The surface we are looking at belongs to a DUF1439 domain-containing protein from Stenotrophomonas. It is made of strands, their loops and a neighbouring helix, with greasy side chains interspersed among polar ones. Our binder, a 68-residue minibinder, covers it with its first and third helices. Every structure and outcome here is a computer prediction, untested by experiment.

Target sequence: MRLPSMLLYTVLAATSLGLAGTASAALQRHDDGFSVGIEQITPHLQQQFPWQQALIEGVLEVSLQRPELQLLDDRAQLAVDISTLSLGQRSDLGRAQVSSKLRLDPHKGAVYLEQPQLIGFTLADGRSVPVDAQTAQMINQVLASYASQQPVYTLPAAYAAMAAGVDSLQIENGWLRVRMAR

Starting binder: DRRTAYLLRIVFALRQIAQSGEEEARAAIRELLAYARDVRREMRERGDDDEVMEEVLTRLIAYAEERL

Backbone model:
Amino acid sequence: MRLPSMLLYTVLAATSLGLAGTASAALQRHDDGFSVGIEQITPHLQQQFPWQQALIEGVLEVSLQRPELQLLDDRAQLAVDISTLSLGQRSDLGRAQVSSKLRLDPHKGAVYLEQPQLIGFTLADGRSVPVDAQTAQMINQVLASYASQQPVYTLPAAYAAMAAGVDSLQIENGWLRVRMAR
Amino acid sequence: DRRTAYLLRIVFALRQIAQSGEEEARAAIRELLAYARDVRREMRERGDDDEVMEEVLTRLIAYAEERL
Repeated sequence: MRLPSMLLYTVLAATSLGLAGTASAALQRHDDGFSVGIEQITPHLQQQFPWQQALIEGVLEVSLQRPELQLLDDRAQLAVDISTLSLGQRSDLGRAQVSSKLRLDPHKGAVYLEQPQLIGFTLADGRSVPVDAQTAQMINQVLASYASQQPVYTLPAAYAAMAAGVDSLQIENGWLRVRMAR
Repeated sequence: DRRTAYLLRIVFALRQIAQSGEEEARAAIRELLAYARDVRREMRERGDDDEVMEEVLTRLIAYAEERL
């Protein structure tokens, strides 16, 4: 029977090739849910960049580039370059450091930033700038627009079907911990 | 430095206009227009030769004037 042999061969081939590093270490199953590691989130996040939004078509666009995400304590910390494209010329504004909670959209099986907040900004010339309220508010509006439009991670189809039953989403020990409702 | 501050303020203003109702958007457009004119005047007065920013401000002014 070809299908049983193909299935068995696939399992043996994965085991024989020492693909333990690809054994979804970033997606760990638990009795009450699962955990997603940064290794699963980072490639998905990086594929979404550069993220661009036209503010005045053909004249001014804002662009986010080179994302770096960390799961620290109970928050996501995102670093991202902010630039503008002005009449075809790029102007690098700097690199934003952002702190955010995460939320799961159970309908889409997708994880979004929730209420991203600027916590630091480094100018393109390397100077760190104290974040005053006006500047933070301006940058936070760009970040909020990004967060409303783009997930940072989309669950694989097998796990997306479980999203409707999710009770909670938390960041624990560098992992995104998803707990199912009982 | 100064370009960064100008662009951030402009981006914020355009976002606010897009999220506002007609009357609030018109008021925000008037404020953006005044800001853009002031910045362009200041750049000209100090001899700032940033030709790209000059053109962006000129087009921004035209954008705002068309919507008032």

Each variant is made from the best design so far, which we call the reference, and is compared with it.

## Variant 1: L7S

With L7S in place, the target is predicted to be engaged about as well as by the reference. The binder's Leu7, in helix 1, rests against the target's Leu93. Serine is too small and polar to replace that contact, and the variant cannot be placed reliably, so the contacts leave the tie unexplained. We keep the starting design.

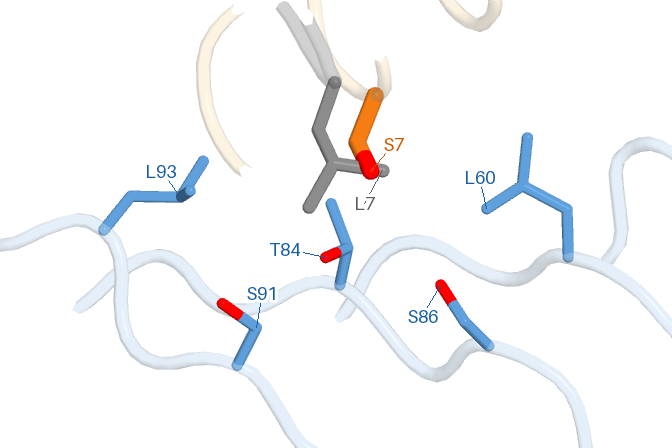
L7S near the target's Ser91 and Leu93, with the old side chain gray, the new one orange and target residues blue. Throughout, dashed lines are the polar contacts of just the one model drawn; the text counts only contacts that most of the models share.

## Variant 2: E55R/L60E

Modelling of E55R/L60E against the target places it below the reference. In binder helix 3, Glu55 leans on the target's Leu87, while Leu60 grazes the target's Ile56. The variant's position is uncertain. A new charge beside isoleucine could be costly, but we cannot separate the two substitutions, and neither is kept.

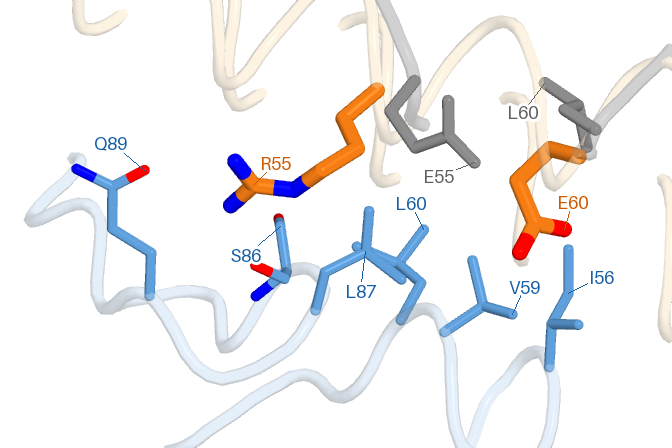
E55R/L60E laid onto the earlier design's pose, near the target's Ile56 and Leu87.

## Variant 3: L14E

The L14E variant is predicted to bind less strongly than the reference. Leu14, in binder helix 1, lies against the target's Leu55 and Ile56. No dependable arrangement emerges with glutamate, probably because a carboxylate gives up water there without finding a polar partner. Leucine stays.

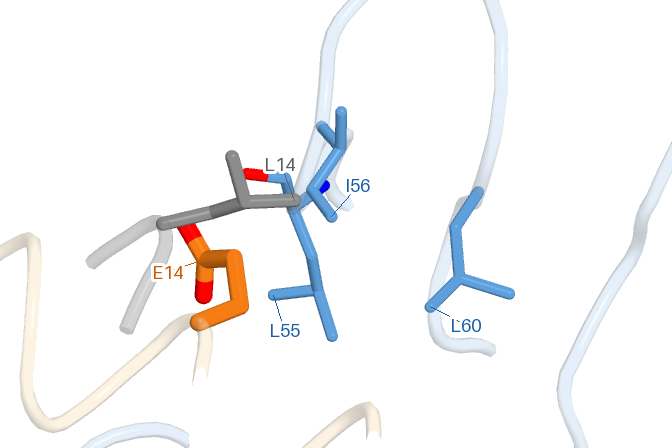
L14E beside the target's Leu55, Ile56 and Leu60.

## Variant 4: Q16L/A28L

Put simply, Q16L/A28L is expected to make this binder stick less tightly. The binder's Gln16, in helix 1, only brushes the target's Gln141, and Ala28, in binder helix 2, has no consistent partner on the target. With so little contact to lose and no clear placement afterwards, the cause is obscure. We drop the pair.

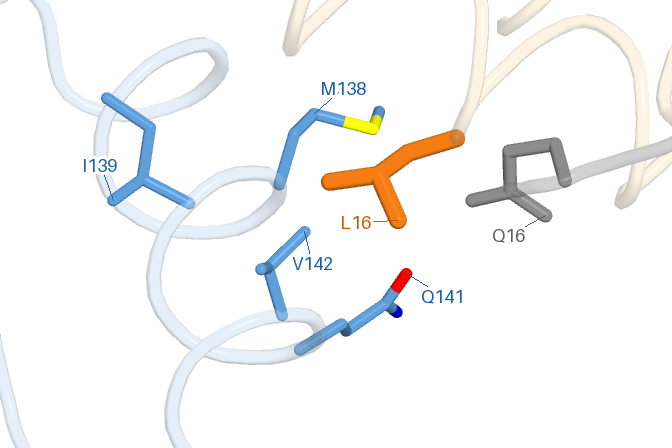
Q16L near the target's Met138, Gln141 and Val142.

## Variant 5: V56T

If the binder takes on V56T, its engagement with the target will likely be enhanced. Val56, in binder helix 3, sits against the target's Ser86 and Leu87. Threonine has nearly the same shape, but its hydroxyl hydrogen-bonds to Ser86, plausibly a better match for that polar neighbour. The binder's Gln19 also gains a hydrogen bond to the target's Gln141. This becomes our reference.

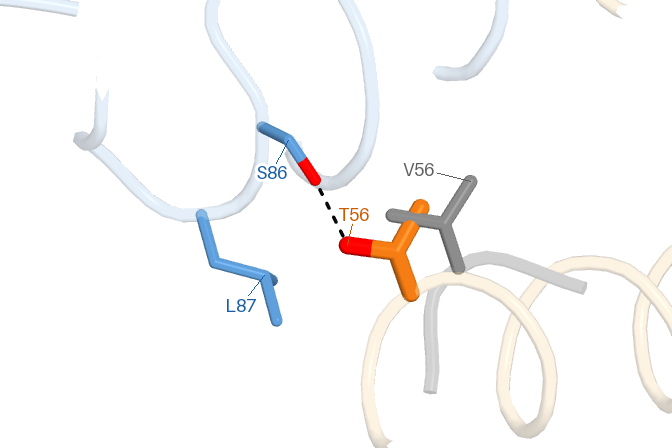
V56T beside the target's Ser86 and Leu87.

## Variant 6: R9Q

Predicted binding deteriorates sharply after R9Q. In the reference, Arg9 of binder helix 1 makes only glancing contact with the target's Gln134, yet the glutamine variant has no well-defined position. That contact hardly explains so large a loss, though arginine's charge or reach may matter. We keep arginine.

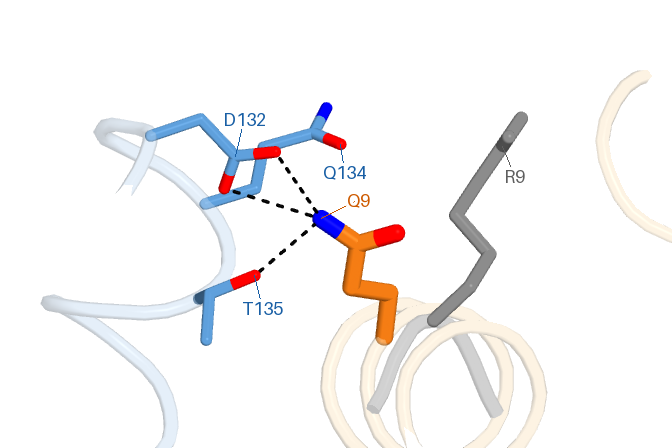
R9Q near the target's Asp132, Gln134 and Thr135.

## Variant 7: L7S

With L7S now added to V56T, the target is predicted to be engaged far less well than by the reference. The binder's Leu7 again rests on the target's Leu93, and serine again leaves the placement unresolved. Why was this neutral before? Perhaps the starting design had less to lose, though the contacts cannot tell us. Leucine stays.

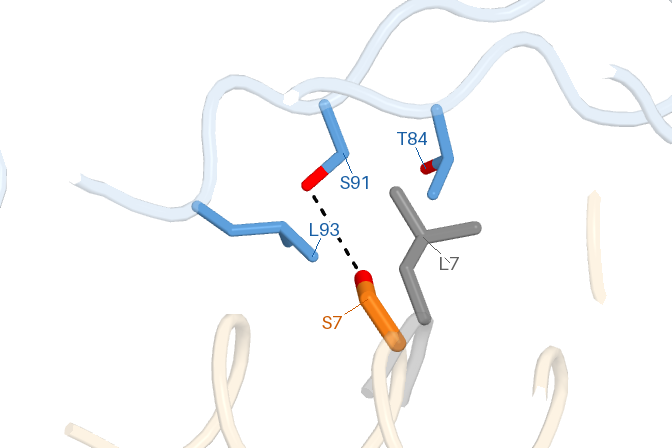
L7S near the target's Thr84, Ser91 and Leu93.

## Variant 8: R15H/Q16L

Modelling places R15H/Q16L far above the reference. In binder helix 1, Arg15 hydrogen-bonds to the target's Gln53 and lies along its Gln141, whereas His15 nestles against the target's Leu55 and Val142. The binder's Leu16 makes fuller contact with Gln141 than glutamine did.

The effects spread along the helix. The binder's Thr4 and Leu8 now meet the target's Phe121, and Thr4 also reaches its Leu123. Meanwhile the binder's Val11 leaves the target's Met138, and Phe12 leaves the target's Gln134 and Gln137. A closer fit to nonpolar surface probably helps, but neither substitution can claim it alone, and Q16L fared differently alongside A28L. We carry both forward in the new reference.

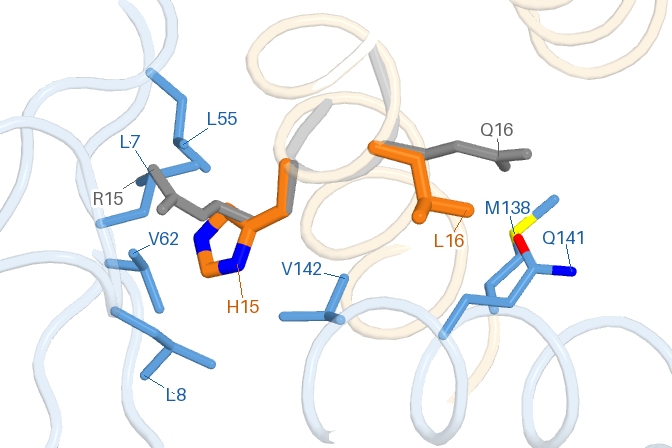
R15H/Q16L with the old binder laid onto the new pose, near the target's Leu55, Gln141 and Val142.

## Variant 9: R9Q

On this new background, the R9Q variant is predicted to bind far less strongly than the reference. The binder's Arg9 now hydrogen-bonds to the target's Gln134 and stretches along Gln134, Thr135 and Met138 of the target helix. Glutamine gives no trustworthy placement. It can form hydrogen bonds too, so what is missing may again be length or charge. Arginine remains.

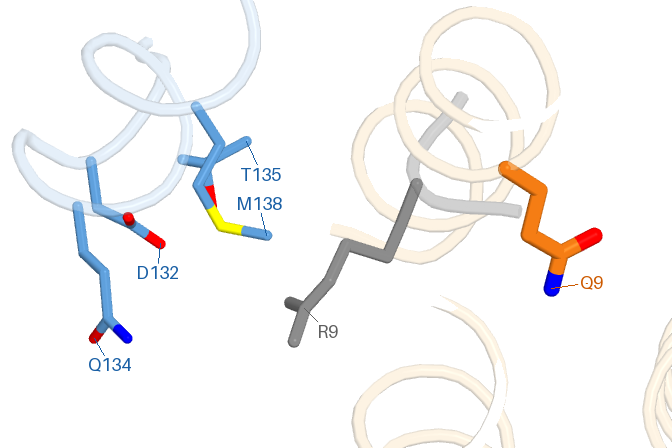
R9Q beside the target's Asp132, Gln134, Thr135 and Met138.

## Variant 10: A5R

Put simply, A5R is expected to leave this binder sticking much as before. At this position in binder helix 1, neither alanine nor arginine makes lasting contact with the target, so the added charge presumably stays in water. The reference is unchanged.

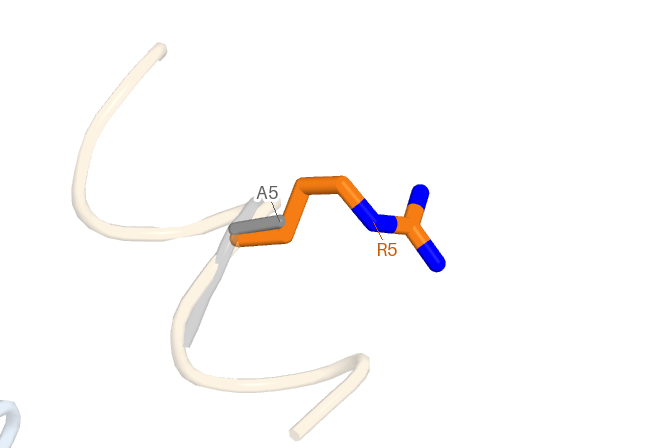
A5R, with no target residue close enough to be drawn.

## Variant 11: A5R/R9Q

If the binder takes on A5R/R9Q, its engagement will likely be severely impaired. The pair moves an arginine one turn back along binder helix 1, giving up Arg9's hold on the target's Gln134, Thr135 and Met138, and no clear arrangement results. A5R alone was neutral and R9Q alone very costly, which points to R9Q. Restoring the net charge seems not to be enough, and we discard the pair.

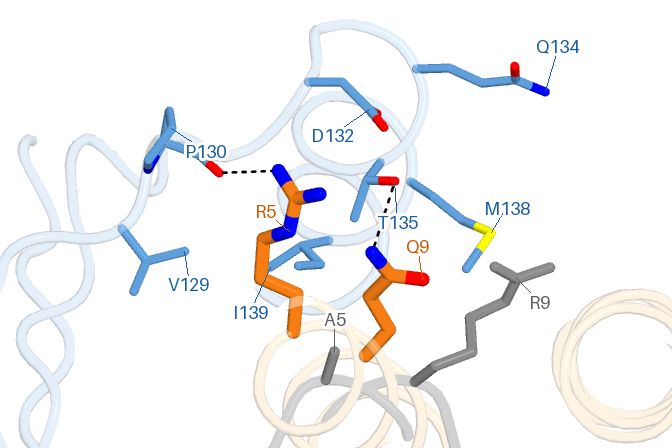
A5R/R9Q near the target's Asp132, Gln134, Thr135 and Met138.

## Variant 12: L8N/A18P

Predicted binding falls steeply after L8N/A18P. The binder's Leu8 fits against the target's Leu93 and Phe121, while its Ala18 has no regular target contact. The variant cannot be positioned with confidence. Asparagine brings an amide to a greasy patch, and proline may disrupt binder helix 1, so either could be responsible. Neither goes forward.

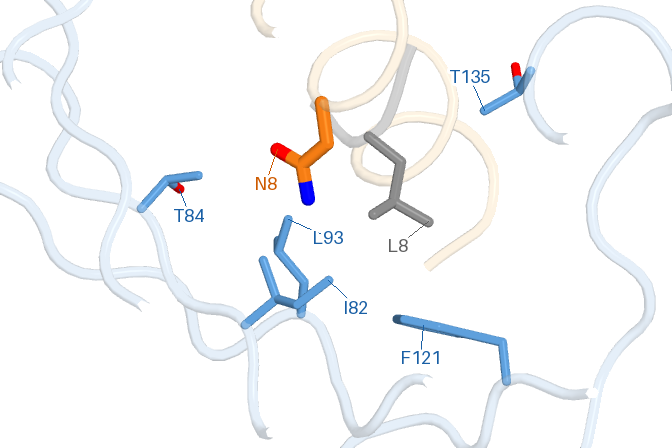
L8N laid onto the earlier design's pose, near the target's Ile82, Leu93 and Phe121.

## Variant 13: R59M/Y63E

With R59M/Y63E in place, the target is predicted to be engaged much more poorly than by the reference. In binder helix 3, Arg59 lies across the target's Val59 and Leu87, and Tyr63 covers the target's Ile56. Where the variant sits is unclear. Trading an aromatic ring for a carboxylate beside isoleucine looks unfavorable, but methionine may contribute too. We retain the reference.

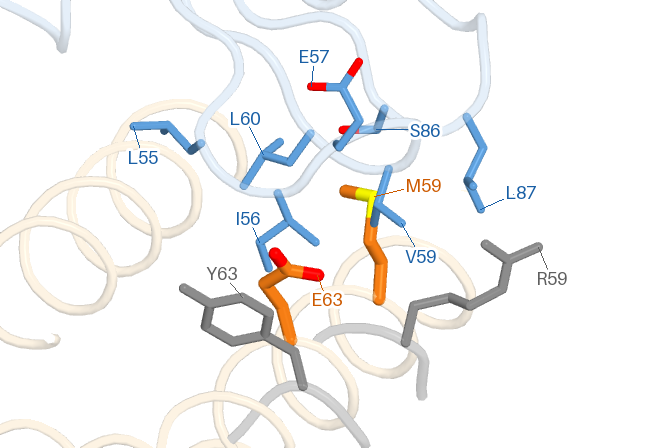
R59M/Y63E laid onto the earlier design's pose, near the target's Ile56, Val59 and Leu87.

## Variant 14: H15L

Modelling puts H15L above the reference. In binder helix 1, histidine and leucine both touch the target's Leu55 and Val142. With the same partners, the gain probably comes from chemistry: a purely hydrocarbon side chain suits them better than a polar ring. The binder's Val52 loses touch with the target's Ser86, but the balance is favorable, and this becomes the reference.

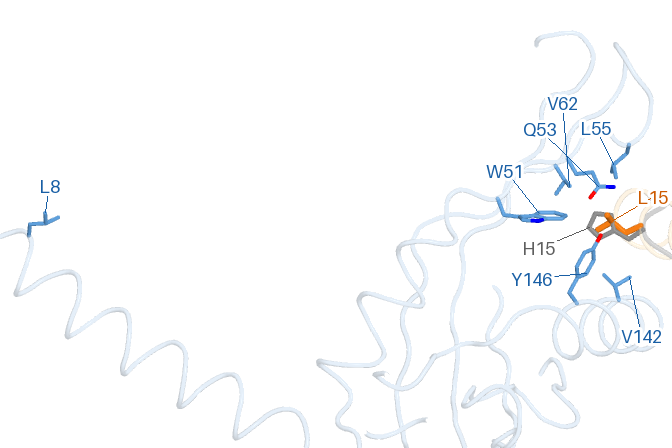
H15L among the target's Trp51, Leu55, Val142 and Tyr146.

## Variant 15: L8M

The L8M variant is predicted to bind far less strongly than the reference. The binder's Met8 keeps leucine's contact with the target's Phe121, but exchanges the target's Leu93 for Val131, and the binder shifts. Its Phe12 gains the target's Met138, while its Thr4 loses Phe121. Its Arg9 loses a salt bridge to the target's Asp132 and contact with the target's Thr135. Being hydrophobic is apparently not enough here, and leucine's branched shape may help seat the helix. We keep leucine.

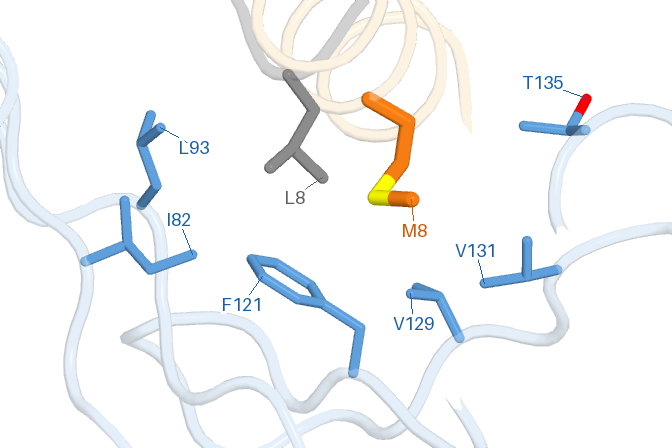
L8M near the target's Leu93, Phe121 and Val131.

## Variant 16: E31K

Put simply, E31K is expected to leave this binder sticking about as tightly as before. Glu31, in binder helix 2, just skims the target's Gln134, and lysine finds no stable partner on the target. Charge seems to matter little this far out, and the reference stands.

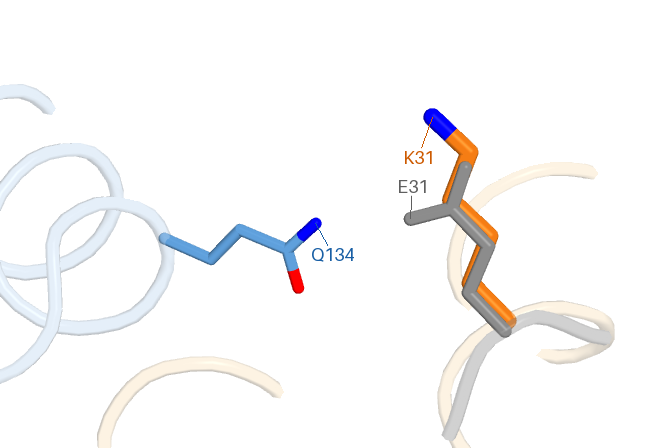
E31K near the target's Gln134.

## Variant 17: R9M

If the binder takes on R9M, its engagement will likely be greatly impaired. The binder's Arg9 forms a salt bridge with the target's Asp132 and a hydrogen bond with its Gln134, while lying along its Thr135 and Met138. Methionine can mimic the greasy stem but not the charged tip, and the variant finds no convincing placement. Together with R9Q, this suggests the tip is important. Arginine stays.

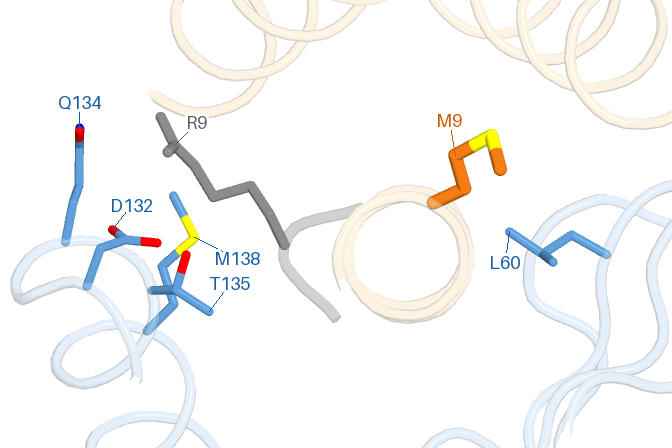
R9M laid onto the earlier design's pose, near the target's Asp132, Gln134 and Met138.

## Variant 18: F12V/E55K

Predicted binding after F12V/E55K remains comparable. In binder helix 1, Phe12 contacts the target's Ile82, Ile139 and Val142; the smaller valine keeps the last two and meets Met138 instead of Ile82. In binder helix 3, Lys55 only grazes the target's Leu87, where glutamate rested against it. The binder's Leu8 trades the target's Leu93 for Val131, Thr135 and Ile139, and its Ala13 leaves Met138. This repacking may offset the lost ring, though the two substitutions could also cancel. We keep the reference.

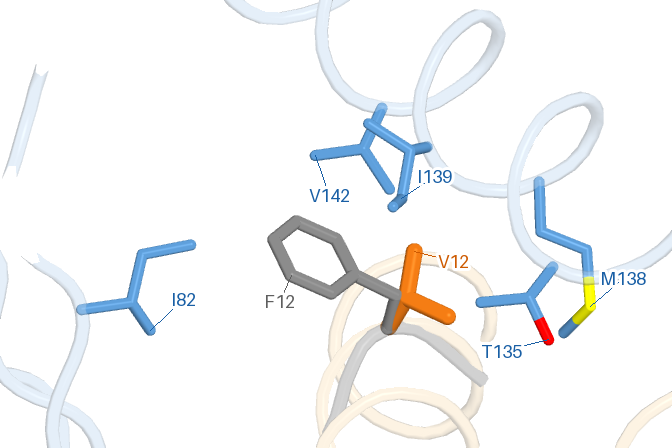
F12V among the target's Ile82, Met138, Ile139 and Val142.

## What this target wants

The best design overall comes from variant 14. It carries R15L/Q16L/V56T, has a confidently modelled interface, and is predicted to bind far better than the start.

Final binder: DRRTAYLLRIVFALLLIAQSGEEEARAAIRELLAYARDVRREMRERGDDDEVMEETLTRLIAYAEERL

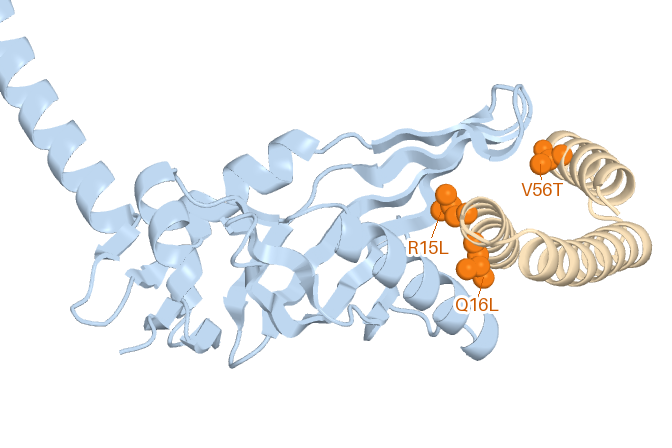
The final complex, with the target pale blue, the binder pale orange and side chains that differ from the start as orange spheres.

The predictions favor a nonpolar face on binder helix 1. Leu7 and Leu8 cover the target's Leu93, with Leu8 also reaching its Phe121. The binder's Val11, Leu14 and Leu15 gather around the target's Leu55, and Leu15 and Leu16 meet the target's Val142. Binder position 12 also faces greasy surface, where valine can replace phenylalanine, at least alongside E55K.

Around that face, they favor well-placed polar groups: the binder's Arg9 for the target's Asp132 and Gln134, and its Thr56 for the target's Ser86. The binder's Leu60 and Tyr63 cover the target's Ile56, although neither was changed alone.

They argue against replacing the binder's Arg9, putting a charge at position 14, or using serine at 7 once the interface has improved. Even methionine at 8 is disfavored. Binder positions 5 and 31 accept a positive charge, but with no predicted gain.